# Designing a minibinder against the thioester hydrolase YbgC

The target was the acyl-CoA thioester hydrolase YbgC from Pseudomonadota.

Target sequence: MTIVARNAFPVTQYRVIFGDTDAGGIVYHPRYLELAERGRNEIMRHLGLDVGHLFAKENYGLALRSCEMKFHTPALFDDLLTIQSSLGKLKAASSTWITKIKRGPVEICTVTAEIICMDRIRHQPALFPAHVMAAFQAADTIKTNPVAEVTS

Starting binder sequence: RLIREENFIFGDKLVRIAMEDDDDDDDDDERKGKATVEVDGDVYDFDLESNDDYLVVKLDEGVNINVPQWIATLIIDFYFRYIR

The two are predicted to dock like this:
């Protein structure tokens, strides 16, 4: 039995609450950076990585090195957003993540972030632990080899 | 040129944000500028680039590889509140 991702990484849904918005009723722009983090963490969880354990027990952190945000259409109070993250370029100590935030078919915001692996004890960059790298590399294999589901 | 500077308390930290535009040409399609954030004496400098469709904040000008995300949040908020 081949281990198979069913054609998509998880998509996070998020209902905009009043606390997410400015006085003008649109989502406070920095909130989208937080939504991108949610998307990344859900992918890591889907890949079998225990993000909490990495942080608390293995002492690895993930830090923002750079970001680019494109604002297409403002999100409003009570919008139901979908947050789709994907892993782009993968290096030994960093990874590029692209997160698309939409309301149905409408593009809201695109966040591209470079995330660097950090040793929390030494406060310096670190290589991704082997099990993290393996999970990220397996994700690349899934994306490049469309999955045929095999049932018994 | 200095466009805007503000000082405030964020949590228990004294924060100064200053934004400058570095634009002596008349190109309205793309805007380039700089942001300086000072937190309790620590200084962070950032390059900014924007147009109608995007804002780019570069947090990794060779020396700052562990910038707290809340600083990026402040820069984005400040930009949209005072610049855009």

Every structure and binding outcome described here was predicted by computer rather than measured.

1. Carrying L55I+A72R+F80Y, the binder formed a weaker predicted interaction than the starting sequence, which remained the working design. Originally, binder L55 hydrogen-bonded backbone to backbone with target M69, while on the binder's helix A72 grazed target L33 and L64 and F80 rested against target H29 and F71. The variant could not be placed reliably on the target, so there were no new contacts to show which replacement did the harm.

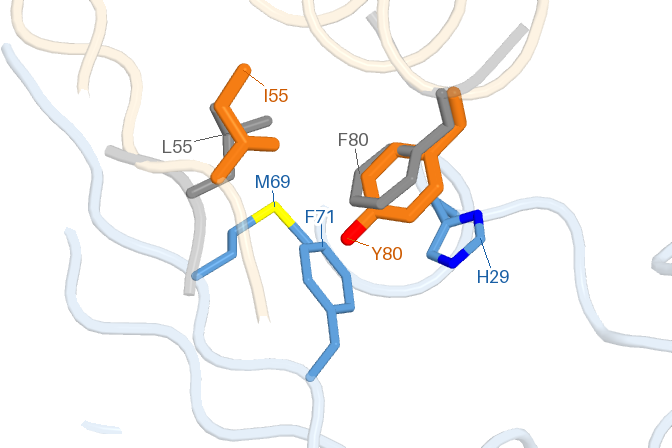
F80Y and L55I overlaid on the earlier pose near target H29, M69 and F71, with old side chains in gray, new ones in orange and target residues in blue. The close-ups each come from a single predicted structure, whose polar contacts are dashed; the text goes by what most predictions agree on, which may be fewer bonds.

2. According to the prediction, V56P+A72T made the binder worse at holding the target. Binder V56 had lain against target E68, and A72 had lightly touched target L33 and L64, but the variant had no dependable binding position. Proline lacks a backbone NH and fits poorly in most strands, so it may have distorted the strand that includes position 56, although A72T could also have contributed.

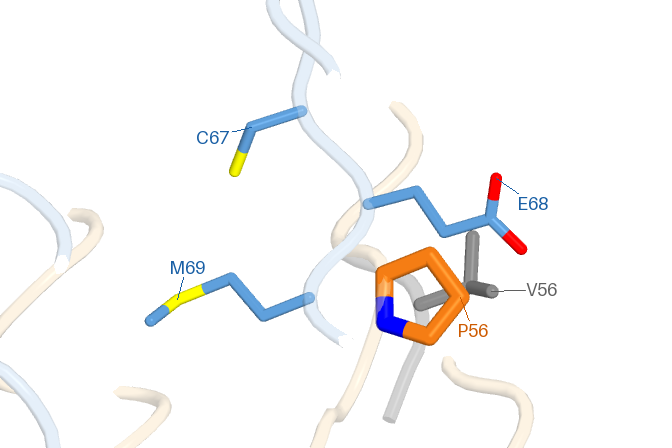
V56P superimposed on the earlier pose, beside target C67, E68 and M69.

3. Carrying Y54W+I65L+Q69F, the binder was expected to bind like the working design, and the replacements were not kept. On the binder's strand, W54 leaned on target K70 just as tyrosine had. In its loop, L65 brushed target M118 where isoleucine had made no lasting contact, and on its helix, position 69 moved from target L33 to L64. Binder L59 also settled against target R65, but the reshuffling brought no net gain.

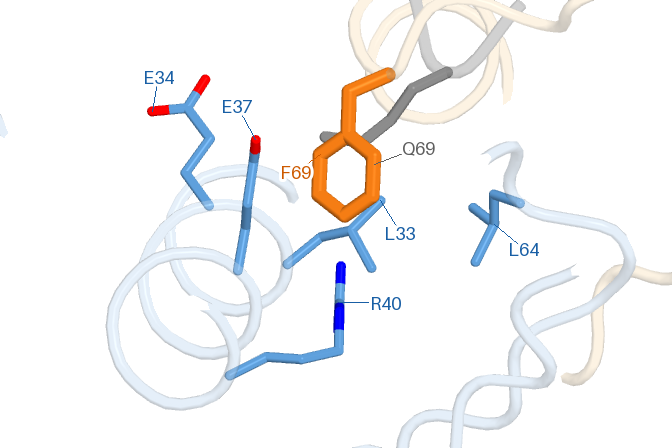
Q69F with target L33, E34, E37, R40 and L64.

4. With D53E+A72F, the binder ranked far above the working design in predicted binding and took its place. Binder E53 kept the backbone hydrogen bond that aspartate had made with target F71. Where the small A72 had only grazed target L33 and L64, the phenylalanine lay across target L64, R65 and S66, and binder L59 gained contact with target R65. A large ring filling space between the binder's helix and the target's strand is a plausible explanation, though neither replacement was tested alone.

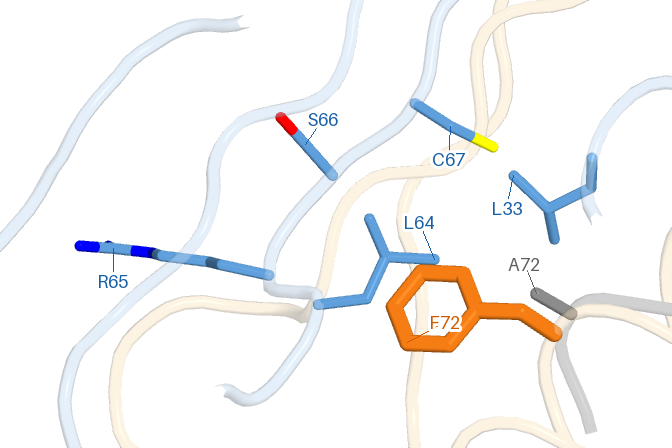
A72F with target L33, L64, R65, S66 and C67.

5. For the F80S variant, the computed affinity held steady, and the working design kept F80. The ring had rested on target H29 and F71, whereas serine hydrogen-bonded to H29, and binder I76 picked up target L33. The new contacts may have offset the lost packing, which suggested that position 80 did not need to be aromatic.

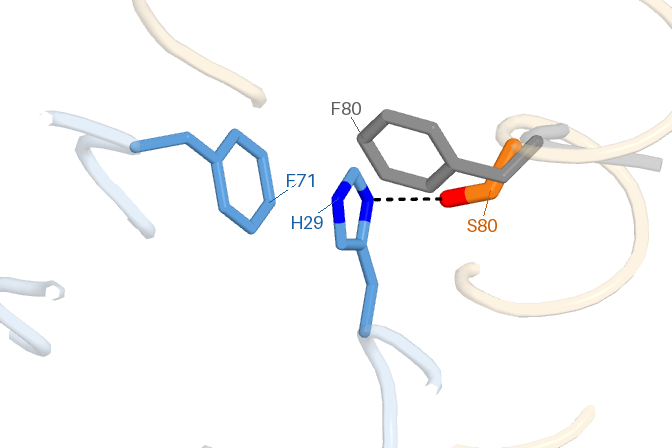
F80S beside target H29 and F71.

6. Carrying Y54R+V57P+R81Q, the binder formed a far weaker modelled interaction than the working design and had no trustworthy placement. Binder Y54 had contacted target K70, and R81 had just reached target Y28. Binder V57 had both nestled against target C67 and hydrogen-bonded to its backbone. Proline cannot donate a hydrogen bond to such a strand pairing, which made V57P the likeliest culprit of the three.

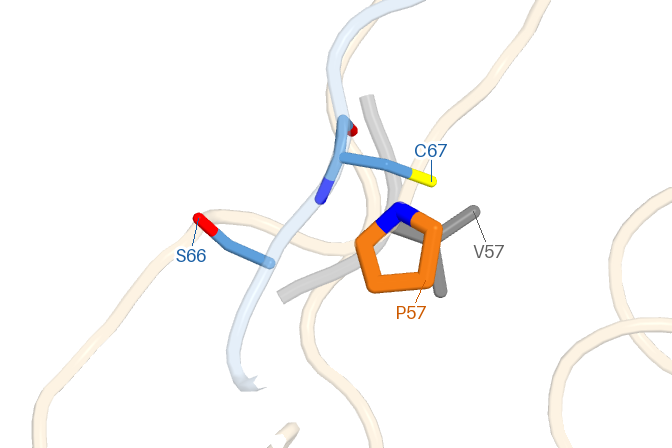
V57P overlaid on the earlier pose, next to target S66 and C67.

7. According to the prediction, N66R+Q69P+D77S made the binder much worse at holding the target. Binder loop residue N66 had sat against target M118, while arginine only skimmed target F55, G61, L62 and A63. On the binder's helix, P69 lost glutamine's hydrogen bond to target E37, and S77 still hydrogen-bonded to target Y28 but no longer packed against it. Each replacement gave something up, so the loss could not be assigned to any one.

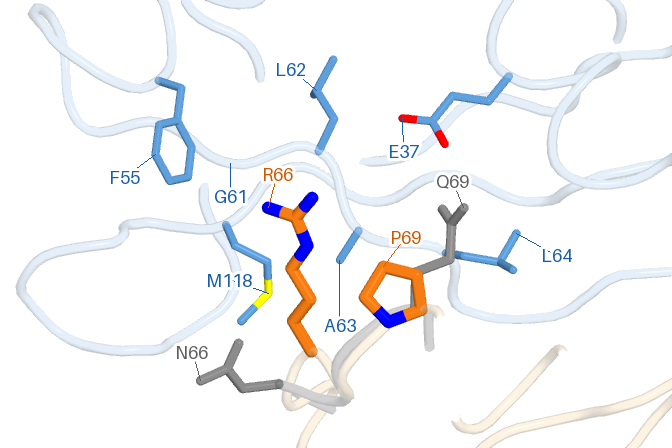
N66R and Q69P with target E37, F55, G61, L62, A63, L64 and M118.

8. Carrying F72I+I76F+F80I, the binder was predicted to bind far worse than the working design, with no clear docking position. These helix residues had formed a hydrophobic face: F72 on target L64, R65 and S66, I76 on target H29, P30 and M69, and F80 on target H29 and F71. All three replacements were hydrophobic too, so the shape of this face probably mattered as well as its greasiness.

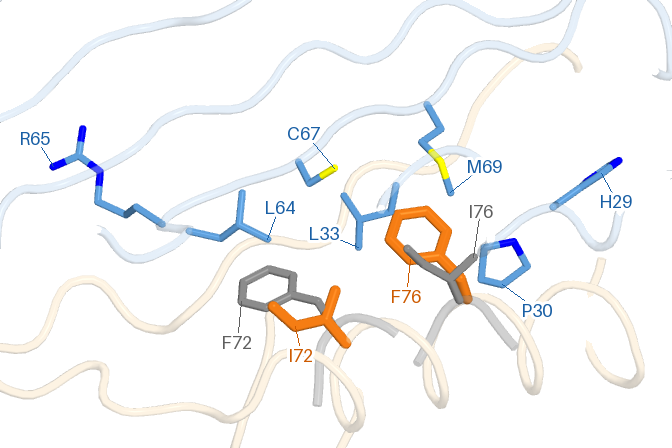
I76F and F72I among target H29, P30, L33, L64, R65, C67 and M69.

9. With I76L alone, the binder fell far below the working design in predicted binding. Leucine kept isoleucine's contacts with target P30 and M69 but traded target H29 for L33, and binder V57 stopped packing against target C67. The two side chains are the same size and differ in where they branch, which pointed to a close, shape-specific fit at position 76.

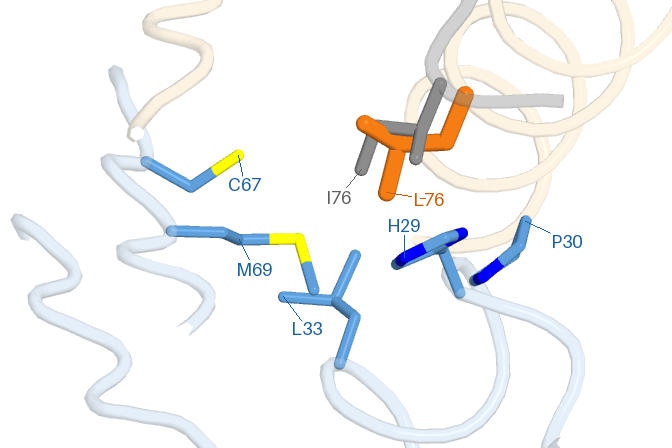
I76L with target H29, P30, L33, C67 and M69.

10. For the V56I+V57I+I65E variant, the predicted affinity declined. Binder I56 still lay against target E68, I57 kept both the packing and the backbone bond with target C67, and E65 touched target M118 as faintly as isoleucine had. Binder I76 even added target L33. The contacts did not explain the decline.

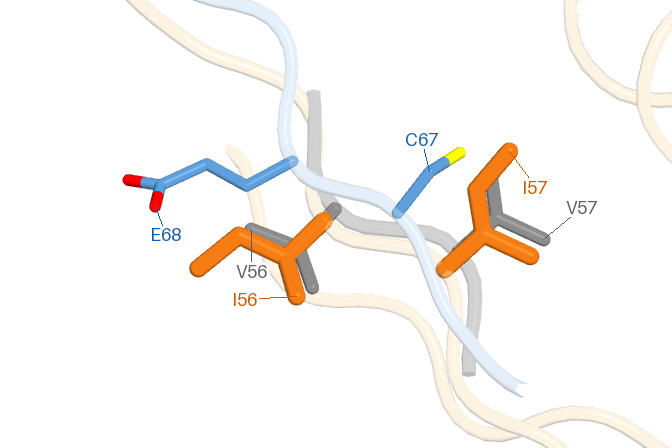
V57I and V56I beside target C67 and E68.

11. Carrying I76P, the binder formed a far weaker computed interaction than the working design. Isoleucine had fitted against target H29, P30 and M69, and the variant could not be positioned with any certainty. Proline probably did double damage, removing that side chain and disrupting the helix that also presented binder F72 and F80.

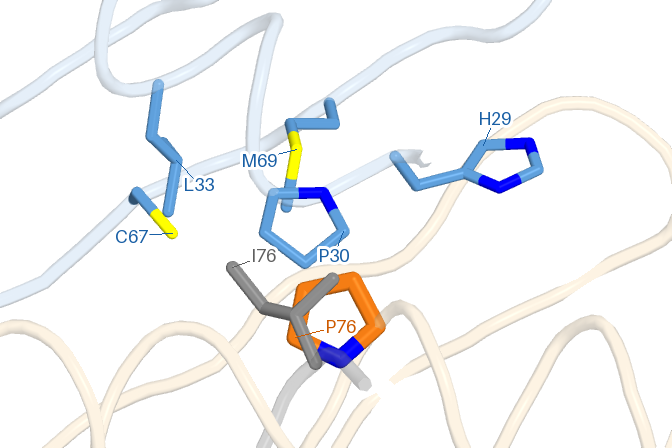
I76P with target H29, P30, L33, C67 and M69.

12. According to the prediction, I65S+F80M made the binder no better or worse at holding the target, so the working design stayed. Binder S65 brushed target M118 as isoleucine had, and M80 kept phenylalanine's contact with target H29 while losing target F71. As with F80S, reaching F71 from this position seemed dispensable.

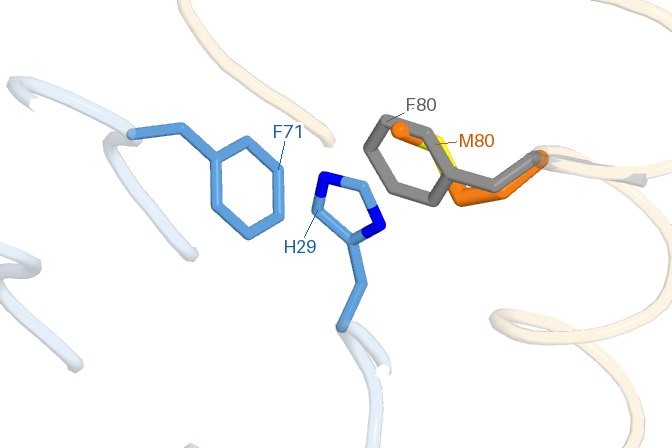
F80M beside target H29 and F71.

13. Carrying L55Y+F80Y, the binder was expected to bind worse than the working design. Binder Y55 retained the backbone bond to target M69, and added a hydrogen bond to target H29 and packing against H29 and F71, the residues that binder F80 had covered. Binder Y80 lay against target D22, Y28 and H29 and hydrogen-bonded to D22. The added contacts did not account for the outcome, though the two tyrosines may have crowded the same patch or paid a price for burying their hydroxyls.

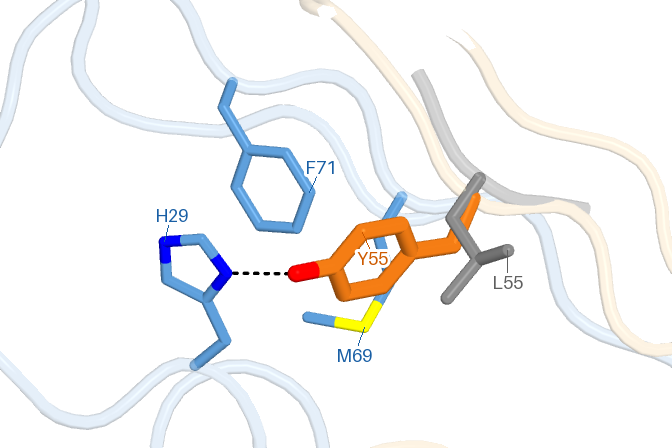
L55Y with target H29, M69 and F71.

14. With L59V+N64Q+F72D, the binder ranked far below the working design in modelled binding, and no convincing complex emerged. Binder L59 had met target R65 through packing and a backbone hydrogen bond, N64 had grazed target H123, and F72 had covered target L64, R65 and S66. Swapping that ring for a short, charged aspartate beside a leucine was probably costly, but its effect could not be separated from the other two.

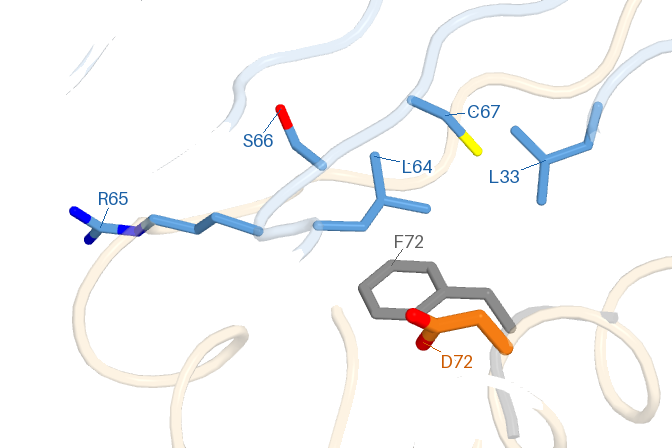
F72D superimposed on the earlier pose, with target L33, L64, R65, S66 and C67.

15. For the Y54S variant, the predicted affinity improved, and it became the working design. Serine sat against target K70 on the neighbouring strand, as tyrosine had, so the contacts offered no reason for the gain. This lone replacement did show that the modelled interface had no need of a large ring at binder position 54.

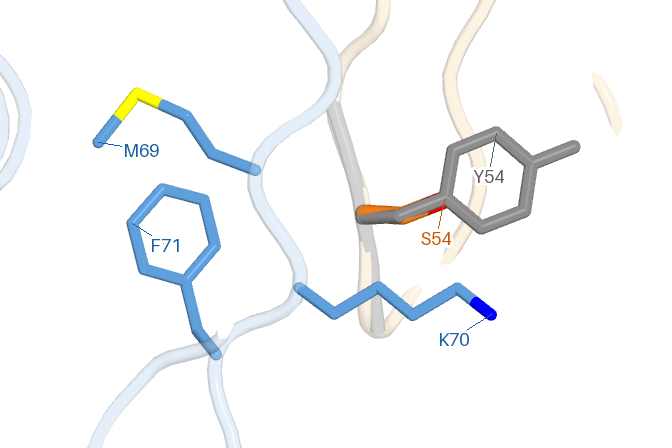
Y54S beside target M69, K70 and F71.

16. Carrying V57I+I65D+T73L, the binder formed a stronger predicted interaction than the working design, and all three replacements were carried forward. In the design with S54, binder V57 had held target C67 only by its backbone bond, and I57 added packing. Binder D65 lay against target M118 and P125, as isoleucine had in that design. On the helix, T73 had contacted only target P30, whereas the longer leucine also reached target L33 and E34. Target L33 also gained binder I76 and lost Q69. Better coverage of the target's helix by L73 is a reasonable guess at the cause, since V57I had also appeared in a weaker variant, but nothing isolated it.

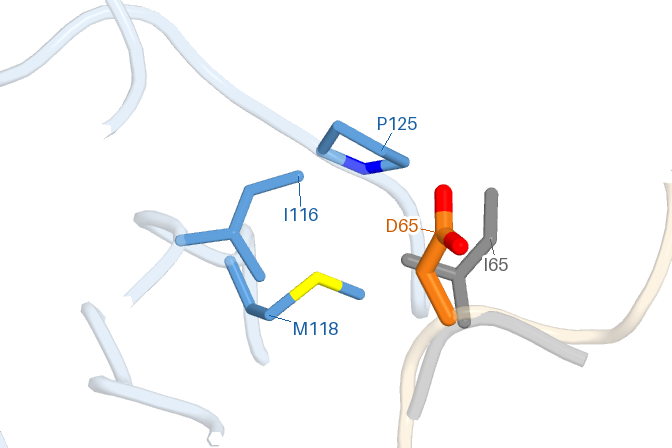
I65D with target I116, M118 and P125.

17. According to the prediction, V56R+K58D+Q69K left the binder's hold on the target about the same, and the variant was not adopted. On the binder's strand, R56 and D58 kept their predecessors' contacts with target E68 and S66, respectively, despite the changes in charge. Binder Q69 had hydrogen-bonded to target E37 and touched target L64, while lysine lay against E37 and formed a salt bridge with it. Exposed salt bridges often add little because water competes for both charges, and that may have applied here.

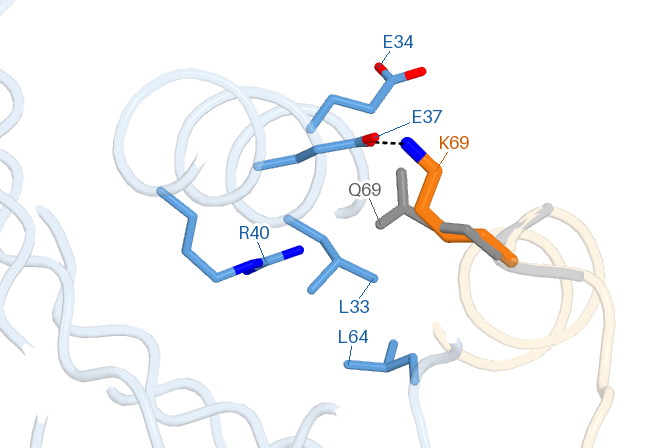
Q69K with target L33, E34, E37, R40 and L64.

The best design overall was variant 16, which differed from the start by D53E+Y54S+V57I+I65D+A72F+T73L. It was predicted to bind far better than the starting binder, and its interface was modelled with confidence.

Final binder sequence: RLIREENFIFGDKLVRIAMEDDDDDDDDDERKGKATVEVDGDVYDFDLESNDESLVIKLDEGVNDNVPQWIFLLIIDFYFRYIR

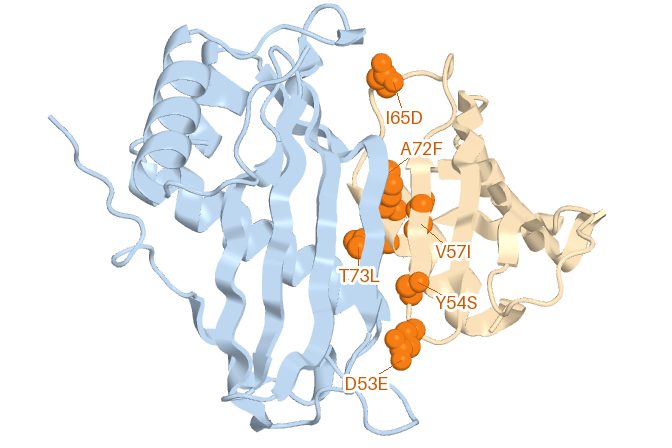
The whole final complex, with the target in pale blue, the binder in pale orange and the side chains that differ from the start as orange spheres.

Against YbgC, the predictions favored a binder that paired a strand with the target's own strand and laid a helix alongside. Binder E53, L55, I57 and L59 made the backbone hydrogen bonds, to target F71, M69, C67 and R65 respectively. Between them, serine was preferred to tyrosine at position 54, and positions 56 and 58 accepted changes in charge within a combined variant.

On the binder's helix, the clearest preference was for isoleucine at 76, against target H29, P30, L33 and M69. The favored designs also had a large aromatic at 72, over target L64 to C67, and the best had leucine at 73, against target P30, L33 and E34, though both arrived with other replacements. Polar binder residues Q69 and D77 hydrogen-bonded to target E37 and Y28, and the binder's loop met target M118 through D65 and N66. Position 80 was more forgiving, with phenylalanine, serine and methionine all reaching target H29.

The predictions argued against leucine or proline at binder position 76. With less certainty about the individual replacements, they also disfavored proline elsewhere in the pairing strand or helix, giving up the ring at 72, and placing tyrosines at both 55 and 80.